Target, DUF1659 domain-containing protein from Alkalibacillus: MAQKIDSQLQLIYQTGVDGEGNSVFKTQRYNNVKPEATNDQVMTVAQALSNLCDHALSEAVRQDDTLLVGDQN

Starting design, an antibody Fv with heavy chain (H:) and light chain (L:): VH: QVQLVQSGAEVKKPGASVKVSCKASGYTFTKHTISWVRQAPGQGLEWMGWIIPLSGFTSYNQKLQGRVTMTTDTSTSTAYMELRSLRSDDTAVYYCARQGLSGSLALDYWGQGTLVTVSS VL: DIVMTQSPDSLAVSLGERATINCKSSQSLYIDLLDKNFLTWYQQKPGQPPKLLIYWASTRASGVPDRFSGSGSGTDFTLTISSLQAEDVAVYYCQSNASLPLTFGQGTKLEIK

Folding the sequences together gives this model.
Amino acid sequence: MAQKIDSQLQLIYQTGVDGEGNSVFKTQRYNNVKPEATNDQVMTVAQALSNLCDHALSEAVRQDDTLLVGDQN
Amino acid sequence: QVQLVQSGAEVKKPGASVKVSCKASGYTFTKHTISWVRQAPGQGLEWMGWIIPLSGFTSYNQKLQGRVTMTTDTSTSTAYMELRSLRSDDTAVYYCARQGLSGSLALDYWGQGTLVTVSS
Amino acid sequence: DIVMTQSPDSLAVSLGERATINCKSSQSLYIDLLDKNFLTWYQQKPGQPPKLLIYWASTRASGVPDRFSGSGSGTDFTLTISSLQAEDVAVYYCQSNASLPLTFGQGTKLEIK
């Protein structure tokens, strides 16, 4: 049976514009996301982390690793 | 000084729509998420959803999903909340409120409220 | 949804005395990643919008008198007014910010005895 075993939250921020007019982005990753946490719980944490880092949040992405269980024994 | 000024009271019939505006001043509009919260007469507070002005990203209370749309106009520092298919139990004072930057998601400044009355 | 239950629904307290308002959540509001409790308190006086009092369960917002204090963690939280003043007559709400939708307690009406 498939089950989530690891979850990572990625916050993608627009941190500025360079001298050529291109948007500058920064990605921060957080590995301590409980796999059983709901997206609704993760979304409030994403907002909190965005506020603490003083950058404009562009995207929040959740990546989950799912174990596809084979035969035991 | 931070100020959120909302549009005036409205009287609507069931089935109609209402769009409430919230003009922000005294801060950088795009740095703060805006929440909408309503309060039926004599009742408690109900969170309706939020909008991130920079991206336009929204999250809505699922009790209202399908009937609510939140938007912003960054050129005028104004947030909008539209509620469609109004029912009598949508009669409430509607508040816009600014999310602070502490990370707690606390709503640090509130508009004065807009009474929306839905009557047959 | 996280259900927030306040107690009592109303209370009357004499001027200068201590008022205590409890808030219990149906799920823990503690977030390991942030080492914080996502609990906020608001005060709402008649005819006014709510006003932020306490965030992160125990941190007073700017301009809030120090007679207001918040405590608790996990699922059990308390708002305390150490010496009640006449202007403290209001309805007090706790709020969970730990999951969408954000939810409020039913409110506690505080009156002068």
């Amino acid at each position: 049976m498939a089950q989530k075993i690891d979850s990572q939250l990625q916050l993608i921020y627009q941190t500025g514009v360079d001298g050529e007019g291109n948007s500058v982005f920064k990605t921060q990753r957080y590995n301590n996301v409980k796999p059983e946490a709901t997206n609704d719980q993760v979304m409030t944490v994403a907002q909190a982390l965005s506020n603490l880092c003083d950058h404009a949040l562009s995207e929040a992405v959740r990546q989950d690793d799912t174990l596809l269980v084979g035969d035991q024994n | 000084q931070v100020q959120l000024v909302q549009s005036g009271a409205e009287v609507k019939k069931p089935g109609a729509s209402v769009k409430v505006s919230c003009k922000a001043s005294g801060y950088t509009f795009t740095k703060h998420t805006i929440s909408w919260v309503r309060q039926a007469p004599g009742q408690g507070l109900e969170w309706m959803g939020w909008i991130i002005p920079l991206s336009g990203f929204t999250s809505y209370n699922q009790k209202l999903q399908g009937r609510v749309t939140m938007t912003t106009d960054t050129s005028t520092s104004t947030a909008y909340m539209e509620l469609r298919s109004l029912r009598s139990d949508d009669t409430a004072v509607y508040y816009c409120a600014r999310q602070g930057l502490s990370g707690s998601l606390a709503l640090d400044y509130w508009g004065q409220g807009t009474l929306v009355t839905v009557s047959s | 949804d996280i259900v927030m239950t306040q107690s009592p629904d109303s209370l009357a307290v004499s001027l200068g005395e201590r008022a205590t308002i409890n808030c219990k959540s149906s799920q823990s509001l503690y977030i390991d990643l942030l080492d914080k409790n996502f609990l906020t308190w608001y005060q709402q006086k008649p005819g006014q919008p709510p006003k932020l009092l306490i965030y992160w369960a125990s941190t007073r917002a700017s301009g809030v008198p120090d007679r207001f204090s918040g405590s608790g963690s996990g699922t059990d939280f308390t708002l305390t007014i150490s010496s009640l003043q006449a202007e403290d007559v209001a309805v007090y709400y706790c709020q969970s910010n730990a999951s969408l939708p954000l939810t409020f307690g039913q409110g506690t009406k505080l009156e002068i005895k």

Every structure and every verdict below is a structure prediction model's opinion of the interface, not a laboratory measurement. Numbering runs sequentially along each chain as shown, and residues without a prefix belong to the target.

## Mutant 1

The starting design is the best design so far. This mutant carries two light-chain swaps: L:phenylalanine 38 to glutamine, in CDR-L1, and L:serine 99 to asparagine, in CDR-L3. L:Phe38 packs against Thr44 and Ala48, while L:Ser99 rests on Gln41.

Per the model, the pair probably leaves recognition of the target intact, so the starting design stays the reference. L:Gln38 keeps only a faint touch on Ala48. L:Asn99 still packs on Gln41 and adds a side-chain hydrogen bond to its backbone. Perhaps the new polar contact offsets the lost aromatic packing, though the two effects can't be separated.

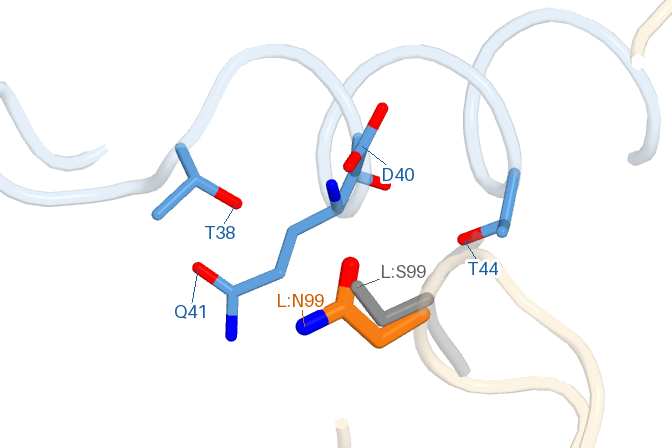
Close-up of L:serine 99 to asparagine, with the old side chain in gray, the new one in orange, and the target's Thr38, Asp40, Gln41 and Thr44 in blue. The close-ups each come from a single predicted structure, whose polar contacts are dashed; the text goes by what most predictions agree on, which may be fewer bonds.

## Mutant 2

Two heavy-chain swaps come next: H:serine 55 to threonine, in CDR-H2, and H:leucine 101 to lysine, in CDR-H3. Both old residues sit at the margin of the contact. H:Ser55 grazes Leu57, and H:Leu101 grazes Asn51.

For the double variant, predicted affinity for the target relative to the best design so far rises, and it becomes the new best. H:Thr55 now packs on Gln14, Ala56, Leu57 and Ser58, and its side chain hydrogen-bonds to the backbone of Leu57. H:Lys101 still makes only light contact, with Asn51 and Leu52. Threonine's extra methyl group plausibly helps the packing, but the swaps came together, so neither can claim the gain.

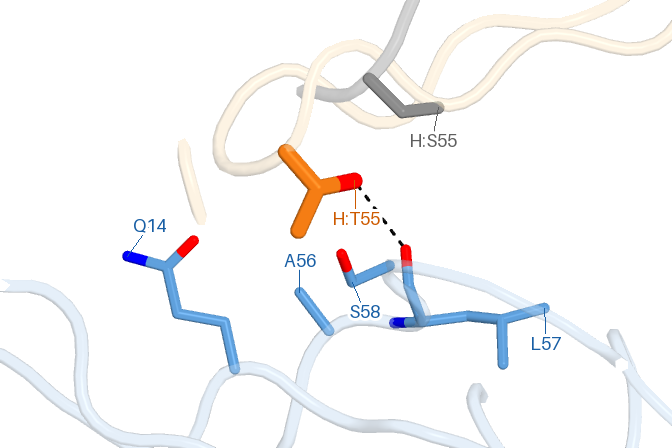
Close-up of H:serine 55 to threonine, with the target's Gln14, Ala56, Leu57 and Ser58.

## Mutant 3

Here H:lysine 101 goes to asparagine and L:leucine 34, in CDR-L1, goes to valine. H:Lys101 lightly touches Asn51 and Leu52. L:Leu34 lightly touches Ala48, Leu49 and Leu52.

The pair renders the binder less potent at binding the target, by prediction, and the best design so far is kept. H:Asn101 reaches only Asn51, and L:Val34 only Leu52. Both new side chains are smaller than the old ones, which may explain the thinner contact, and the asparagine also gives up lysine's positive charge.

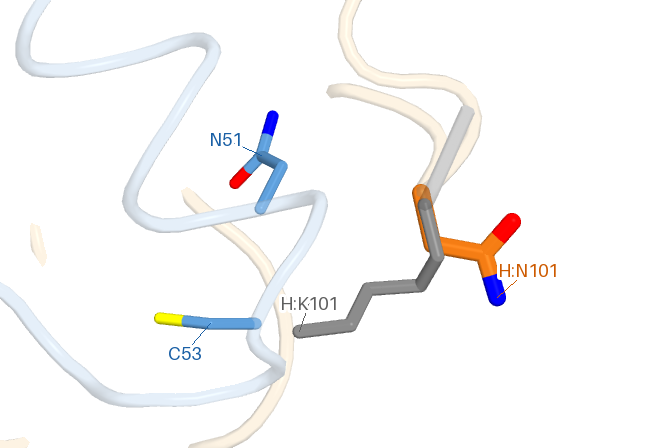
Close-up of H:lysine 101 to asparagine, with the target's Asn51 and Cys53.

## Mutant 4

This mutant pairs H:glycine 103 to serine, in CDR-H3, with L:aspartate 32 to threonine, in CDR-L1. H:Gly103 uses its backbone to hydrogen-bond to Asn51. L:Asp32 forms a salt bridge with Lys34.

Per the model, the two swaps probably leave recognition of the target intact, and the best design so far is unchanged. H:Ser103 trades the hydrogen bond for packing on Ala48 and Leu52. L:Thr32 loses the charge pairing but still packs on Lys34 and hydrogen-bonds to it. A polar, uncharged partner for that lysine may be sufficient here, at least alongside the serine.

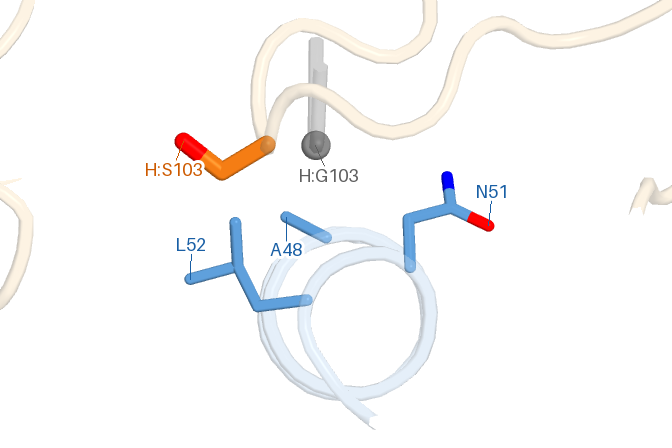
Close-up of H:glycine 103 to serine, with the target's Ala48, Asn51 and Leu52.

## Mutant 5

Both swaps fall in CDR-H3: H:glutamine 99 to valine and H:lysine 101 to tyrosine. H:Gln99 hydrogen-bonds to Gln47, and H:Lys101 makes its light contact with Asn51 and Leu52.

For this variant, predicted affinity for the target relative to the best design so far falls, so the swaps are dropped. H:Val99 can't replace the hydrogen bond and only brushes Asn51. H:Tyr101 touches the same two residues as the lysine did, no more firmly. The likeliest reason is valine's lack of a polar group opposite Gln47, although the tyrosine may share the blame.

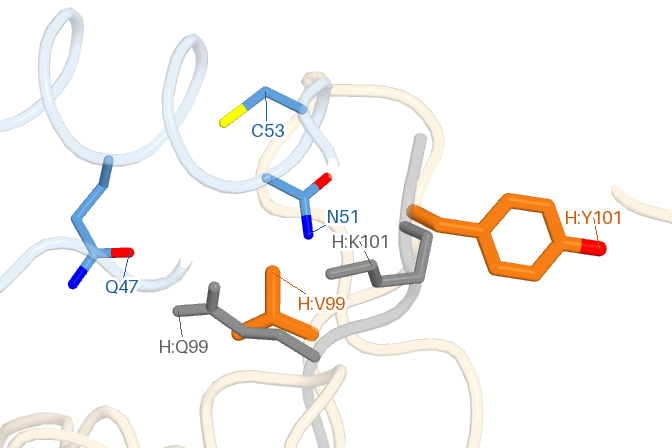
Close-up of H:glutamine 99 to valine and H:lysine 101 to tyrosine, with the target's Gln47, Asn51 and Cys53.

## Mutant 6

H:isoleucine 52 to threonine, in CDR-H2, is joined by L:isoleucine 31 to glutamine, in CDR-L1. H:Ile52 packs on Ala56 and Leu57, and L:Ile31 packs on Val45. Each swap replaces a greasy side chain with a polar one.

The pair renders the binder more potent at binding the target, by prediction, and becomes the new best. H:Thr52 still packs on Ala56 but lets go of Leu57, while L:Gln31 stays against Val45. Elsewhere, the side chain of H:Lys101 picks up a hydrogen bond to the backbone of Cys53. These contacts don't clearly account for the gain, nor do they show which swap matters.

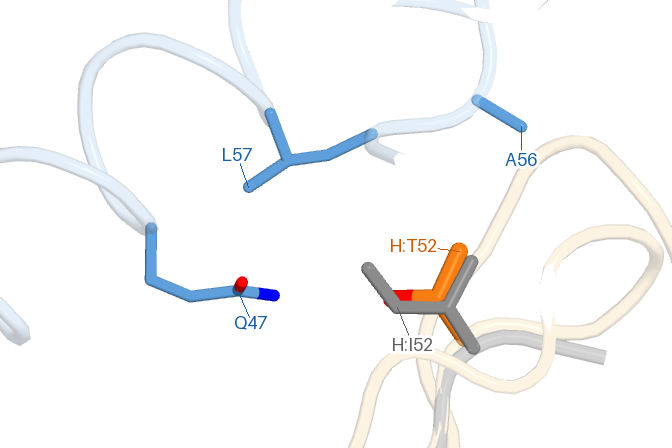
Close-up of H:isoleucine 52 to threonine, with the target's Gln47, Ala56 and Leu57.

## Mutant 7

Two small trims are tried together: H:threonine 33 to serine, in CDR-H1, and L:alanine 98 to glycine, in CDR-L3. H:Thr33 hydrogen-bonds to Gln47. L:Ala98 hydrogen-bonds to Thr44 through its own backbone.

Per the model, the trims probably leave recognition of the target intact, and the best design so far stands. Both hydrogen bonds survive. That makes sense, since serine keeps threonine's hydroxyl and glycine keeps the backbone that does the work at position 98.

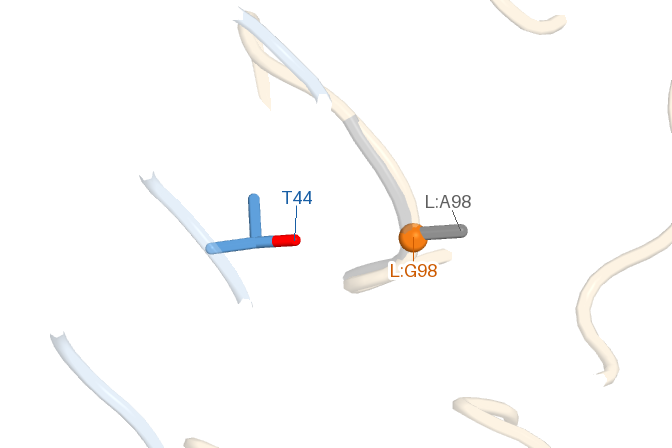
Close-up of L:alanine 98 to glycine, with the target's Thr44.

## Mutant 8

In CDR-H2, H:threonine 52 goes to serine and H:leucine 54 goes to glycine. H:Thr52 packs on Ala56, and H:Leu54 packs on both Gln14 and Ala56.

For this variant, predicted affinity for the target relative to the best design so far stays level, and the swaps aren't carried forward. H:Ser52 only skims Ala56 and Leu57, and H:Gly54, with no side chain, has no lasting contact with the target. The packing lost here apparently contributes little, though one swap could be masking the other.

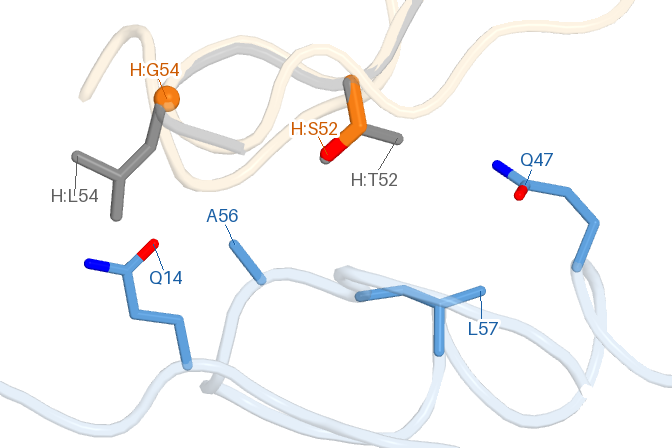
Close-up of H:threonine 52 to serine and H:leucine 54 to glycine, with the target's Gln14, Gln47, Ala56 and Leu57.

## Mutant 9

A single swap this time: L:asparagine 97 to glutamine, in CDR-L3. L:Asn97 hydrogen-bonds to Thr44 through its backbone, so its side chain isn't what holds the target.

The swap renders the binder more potent at binding the target, by prediction, and this is the new best. L:Gln97 makes the same backbone hydrogen bond. The new contacts are all on the heavy chain: H:Lys31 packs on Asp54 and forms a salt bridge with it, and H:Trp50 now packs on Met43. Nothing in the contacts shows how a light-chain swap would bring these about.

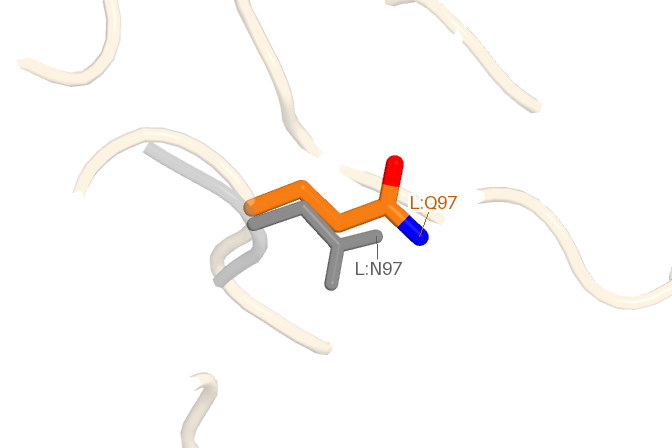
Close-up of L:asparagine 97 to glutamine, where no target residue is near enough to be drawn.

## Mutant 10

H:threonine 52 to asparagine is combined with H:leucine 105 to phenylalanine, in CDR-H3. H:Thr52 packs on Ala56. H:Leu105 packs on Thr44, Gln47 and Ala48.

Per the model, the pair probably impairs recognition of the target, and by a large margin, so the best design so far remains. H:Asn52 exchanges its packing for a side-chain hydrogen bond to the backbone of Leu57. H:Phe105 meets the same three residues as the leucine. Its bulkier ring may be harder to accommodate there, but the contact pattern alone doesn't prove it.

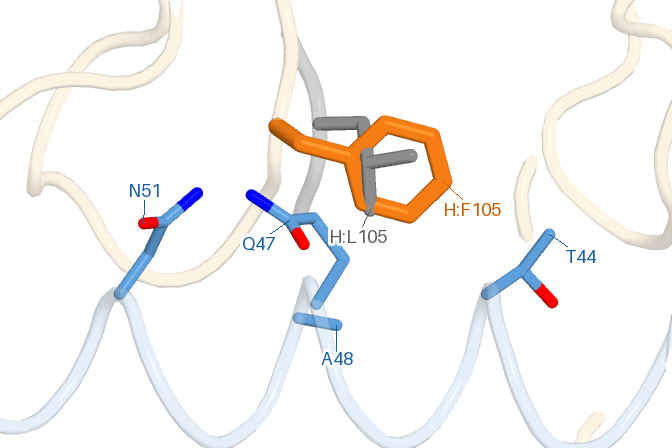
Close-up of H:leucine 105 to phenylalanine, with the target's Thr44, Gln47, Ala48 and Asn51.

## Mutant 11

H:phenylalanine 57, in CDR-H2, is swapped for asparagine. The phenylalanine has a broad footprint, packing on Met43, Leu57, Ser58, Glu59 and Ala60.

For the H:phenylalanine 57 to asparagine variant, predicted affinity for the target relative to the best design so far falls, and the phenylalanine stays. H:Asn57 manages one side-chain hydrogen bond, to the backbone of Ser58. A small polar group probably can't repay the loss of so much aromatic packing.

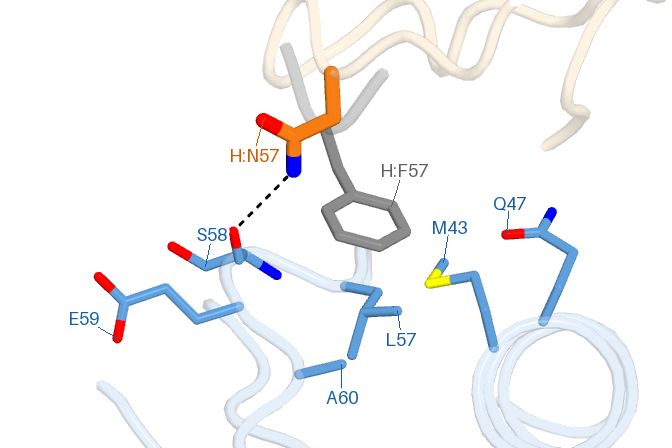
Close-up of H:phenylalanine 57 to asparagine, with the target's Met43, Gln47, Leu57, Ser58, Glu59 and Ala60.

## Mutant 12

This mutant joins H:threonine 55 to tyrosine with L:leucine 33 to asparagine, in CDR-L1. H:Thr55 packs on Ala56, Leu57 and Ser58 and hydrogen-bonds to the backbone of Leu57. L:Leu33 packs on Tyr30, Asn32 and Val45.

The pair renders the binder much less potent at binding the target, by prediction, and the best design so far is kept. H:Tyr55 reaches Gln14, Phe25 and Ser58 but leaves Ala56 and Leu57. L:Asn33 retains just a side-chain hydrogen bond to the backbone of Asn32. Losing leucine's greasy packing is one plausible cause, and the oversized tyrosine is another.

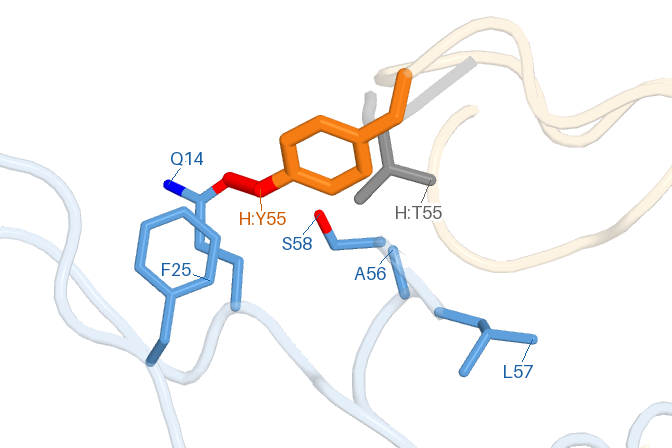
Close-up of H:threonine 55 to tyrosine, with the target's Gln14, Phe25, Ala56, Leu57 and Ser58.

## Mutant 13

H:threonine 33 to aspartate is paired with H:serine 104 to glycine, in CDR-H3. H:Thr33 hydrogen-bonds to Gln47, and H:Ser104 hydrogen-bonds to Asn51 through its backbone.

Per the model, the pair probably impairs recognition of the target, so neither swap is retained. Oddly, both hydrogen bonds persist, and H:Lys101 even gains a salt bridge with Asp54. One possible cost is the aspartate's negative charge, set against an uncharged glutamine.

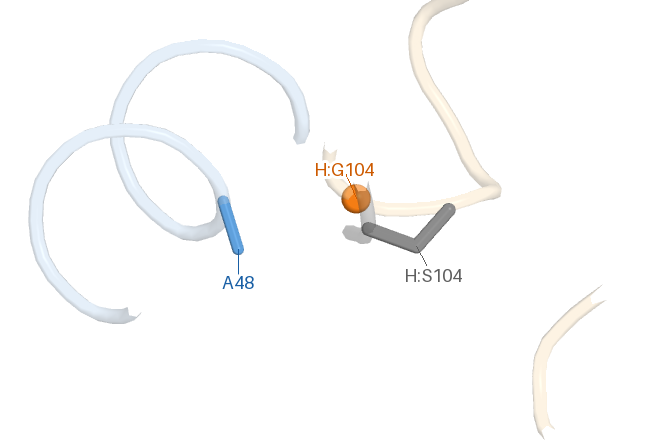
Close-up of H:serine 104 to glycine, with the target's Ala48.

## Mutant 14

H:threonine 30 to methionine, in CDR-H1, comes with L:leucine 100 to tyrosine, in CDR-L3. H:Thr30 merely grazes Ala56. L:Leu100 packs on Asp40, Met43 and Thr44 and shares a backbone-to-backbone hydrogen bond with Asp40.

For this variant, predicted affinity for the target relative to the best design so far falls steeply, and the swaps are discarded. H:Met30 has no steady contact, whereas L:Tyr100 reproduces all of the leucine's. H:Lys31 also loses its hold on Asp54. The larger, more polar tyrosine may fit poorly, but the contacts don't fully explain so big a drop.

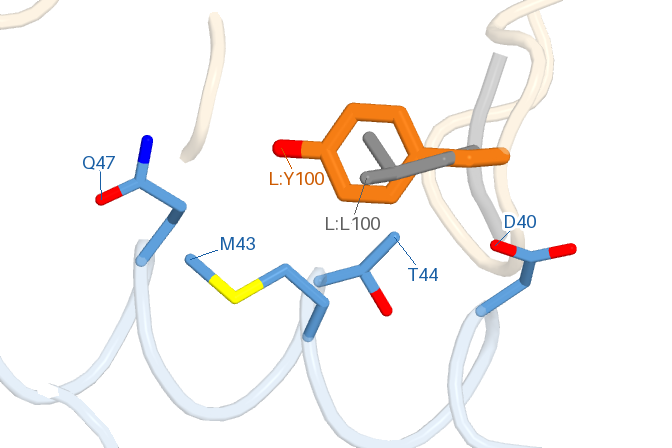
Close-up of L:leucine 100 to tyrosine, with the target's Asp40, Met43, Thr44 and Gln47.

## Mutant 15

H:proline 53, in CDR-H2, is swapped alone for leucine. The proline lies at the edge, just grazing Ala56.

H:proline 53 to leucine renders the binder less potent at binding the target, by prediction, and the proline stays. H:Leu53 finds no lasting contact, and the nearby H:Lys31 loses its salt bridge with Asp54. That lost charge pairing may be part of the reason.

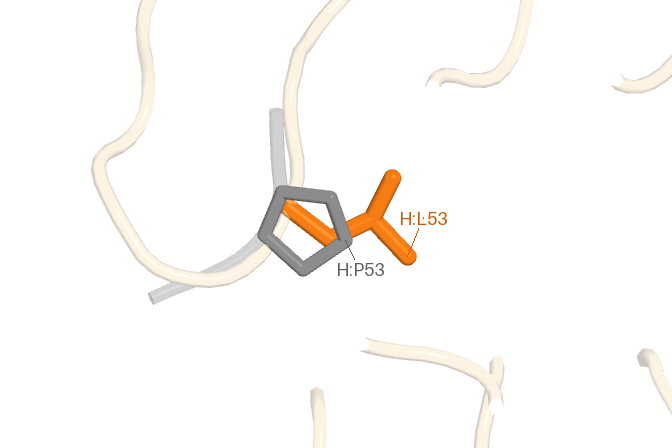
Close-up of H:proline 53 to leucine, where no target residue is near enough to be drawn.

## Mutant 16

H:threonine 55 goes to serine and H:lysine 101 goes to leucine. H:Thr55 packs on Ala56, Leu57 and Ser58 and hydrogen-bonds to the backbone of Leu57. H:Lys101 packs on Asn51, and its side chain hydrogen-bonds to the backbone of Cys53.

Per the model, the pair probably impairs recognition of the target, and the best design so far holds. H:Ser55 keeps its hydrogen bond but packs only on Ser58. H:Leu101 just skims Asn51 and Leu52. Losing a methyl group at one site and a polar, charged group at the other fits the decline.

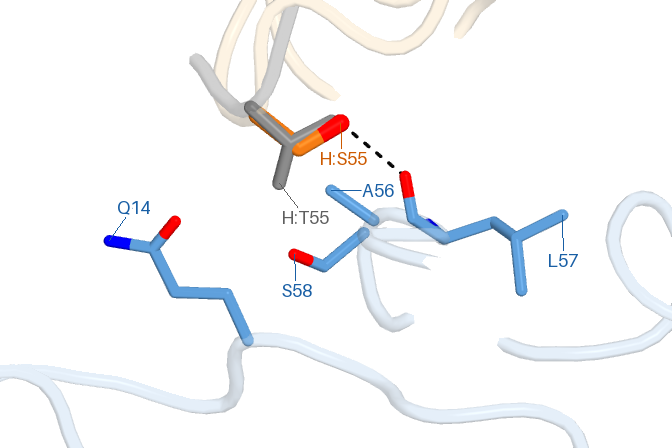
Close-up of H:threonine 55 to serine, with the target's Gln14, Ala56, Leu57 and Ser58.

## Mutant 17

H:threonine 33 to aspartate returns, now without a partner. The threonine hydrogen-bonds to Gln47.

For the H:threonine 33 to aspartate variant, predicted affinity for the target relative to the best design so far falls, and the threonine is kept. H:Asp33 still hydrogen-bonds to Gln47, but H:Lys31 lets go of Asp54. So the aspartate is unfavorable by itself, and its added negative charge remains the simplest suspect.

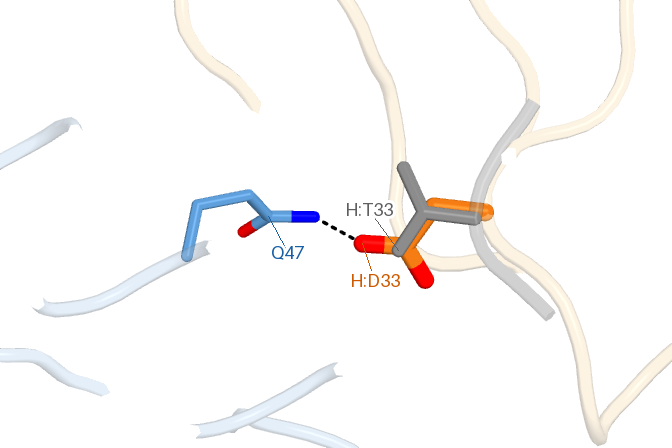
Close-up of H:threonine 33 to aspartate, with the target's Gln47.

## Mutant 18

H:threonine 52 goes to arginine and H:leucine 54 goes to methionine. H:Thr52 packs on Ala56, and H:Leu54 packs on Gln14 and Ala56.

The pair renders the binder less potent at binding the target, by prediction, and is set aside. H:Arg52 hydrogen-bonds to Gln47 and Ser50 and packs on Leu57, while H:Met54 keeps only Ala56. H:Lys31 loses Asp54 altogether. The arginine's bulk and charge may disturb more than its new bonds repay.

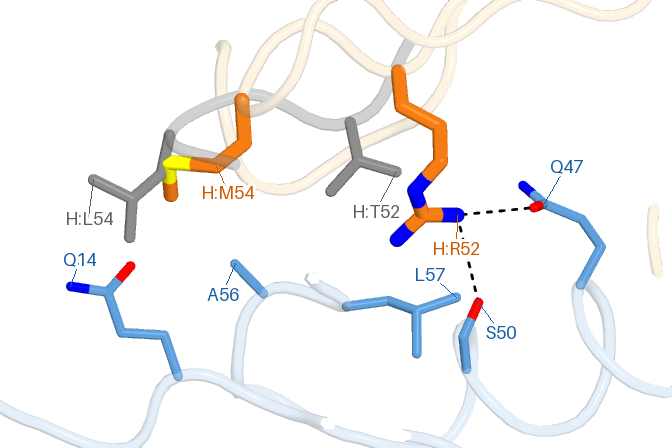
Close-up of H:threonine 52 to arginine and H:leucine 54 to methionine, with the target's Gln14, Gln47, Ser50, Ala56 and Leu57.

## The overall best

The overall best is mutant 9, which carries five swaps from the start: H:serine 55 to threonine, H:leucine 101 to lysine, H:isoleucine 52 to threonine, L:isoleucine 31 to glutamine and L:asparagine 97 to glutamine. It is predicted to bind far better than the starting design.

Final design: VH: QVQLVQSGAEVKKPGASVKVSCKASGYTFTKHTISWVRQAPGQGLEWMGWITPLTGFTSYNQKLQGRVTMTTDTSTSTAYMELRSLRSDDTAVYYCARQGKSGSLALDYWGQGTLVTVSS VL: DIVMTQSPDSLAVSLGERATINCKSSQSLYQDLLDKNFLTWYQQKPGQPPKLLIYWASTRASGVPDRFSGSGSGTDFTLTISSLQAEDVAVYYCQSQASLPLTFGQGTKLEIK

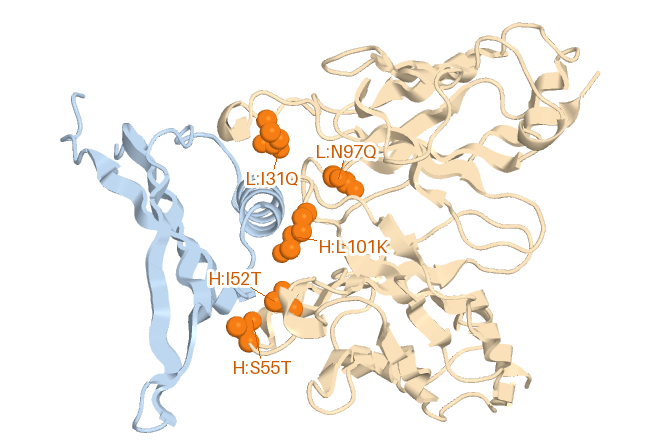
The whole final complex, with the target in pale blue, the binder in pale orange, and the side chains that differ from the start as orange spheres.

## What this target wants from a binder

The predictions favor a broad aromatic side chain at H:57, lying across Met43 and the Leu57 to Ala60 strand; asparagine there is unfavorable by itself. Beside it, H:55 seems to suit threonine, small enough to fit and able both to pack and to hydrogen-bond. Serine and tyrosine each appear in weaker pairs. H:52 tolerates small residues such as threonine and serine, while asparagine and arginine appear only in losing pairs. H:53 is best left as proline.

Near Gln47, the predictions favor a small hydroxyl side chain at H:33 and warn against aspartate. H:101 looks best as lysine, within reach of the Cys53 backbone, though every comparison there involved a second swap. Leucine is the safer choice at H:105 and L:100, with the same caveat.

On the light chain, glutamine at L:97 is favored on its own evidence, for reasons the contacts don't reveal. L:33 probably wants a greasy side chain against Tyr30 and Val45. Opposite Lys34, L:32 can apparently be either acidic or a polar threonine.

Above all, the predictions caution against counting contacts: several weaker mutants kept their hydrogen bonds or even gained new ones.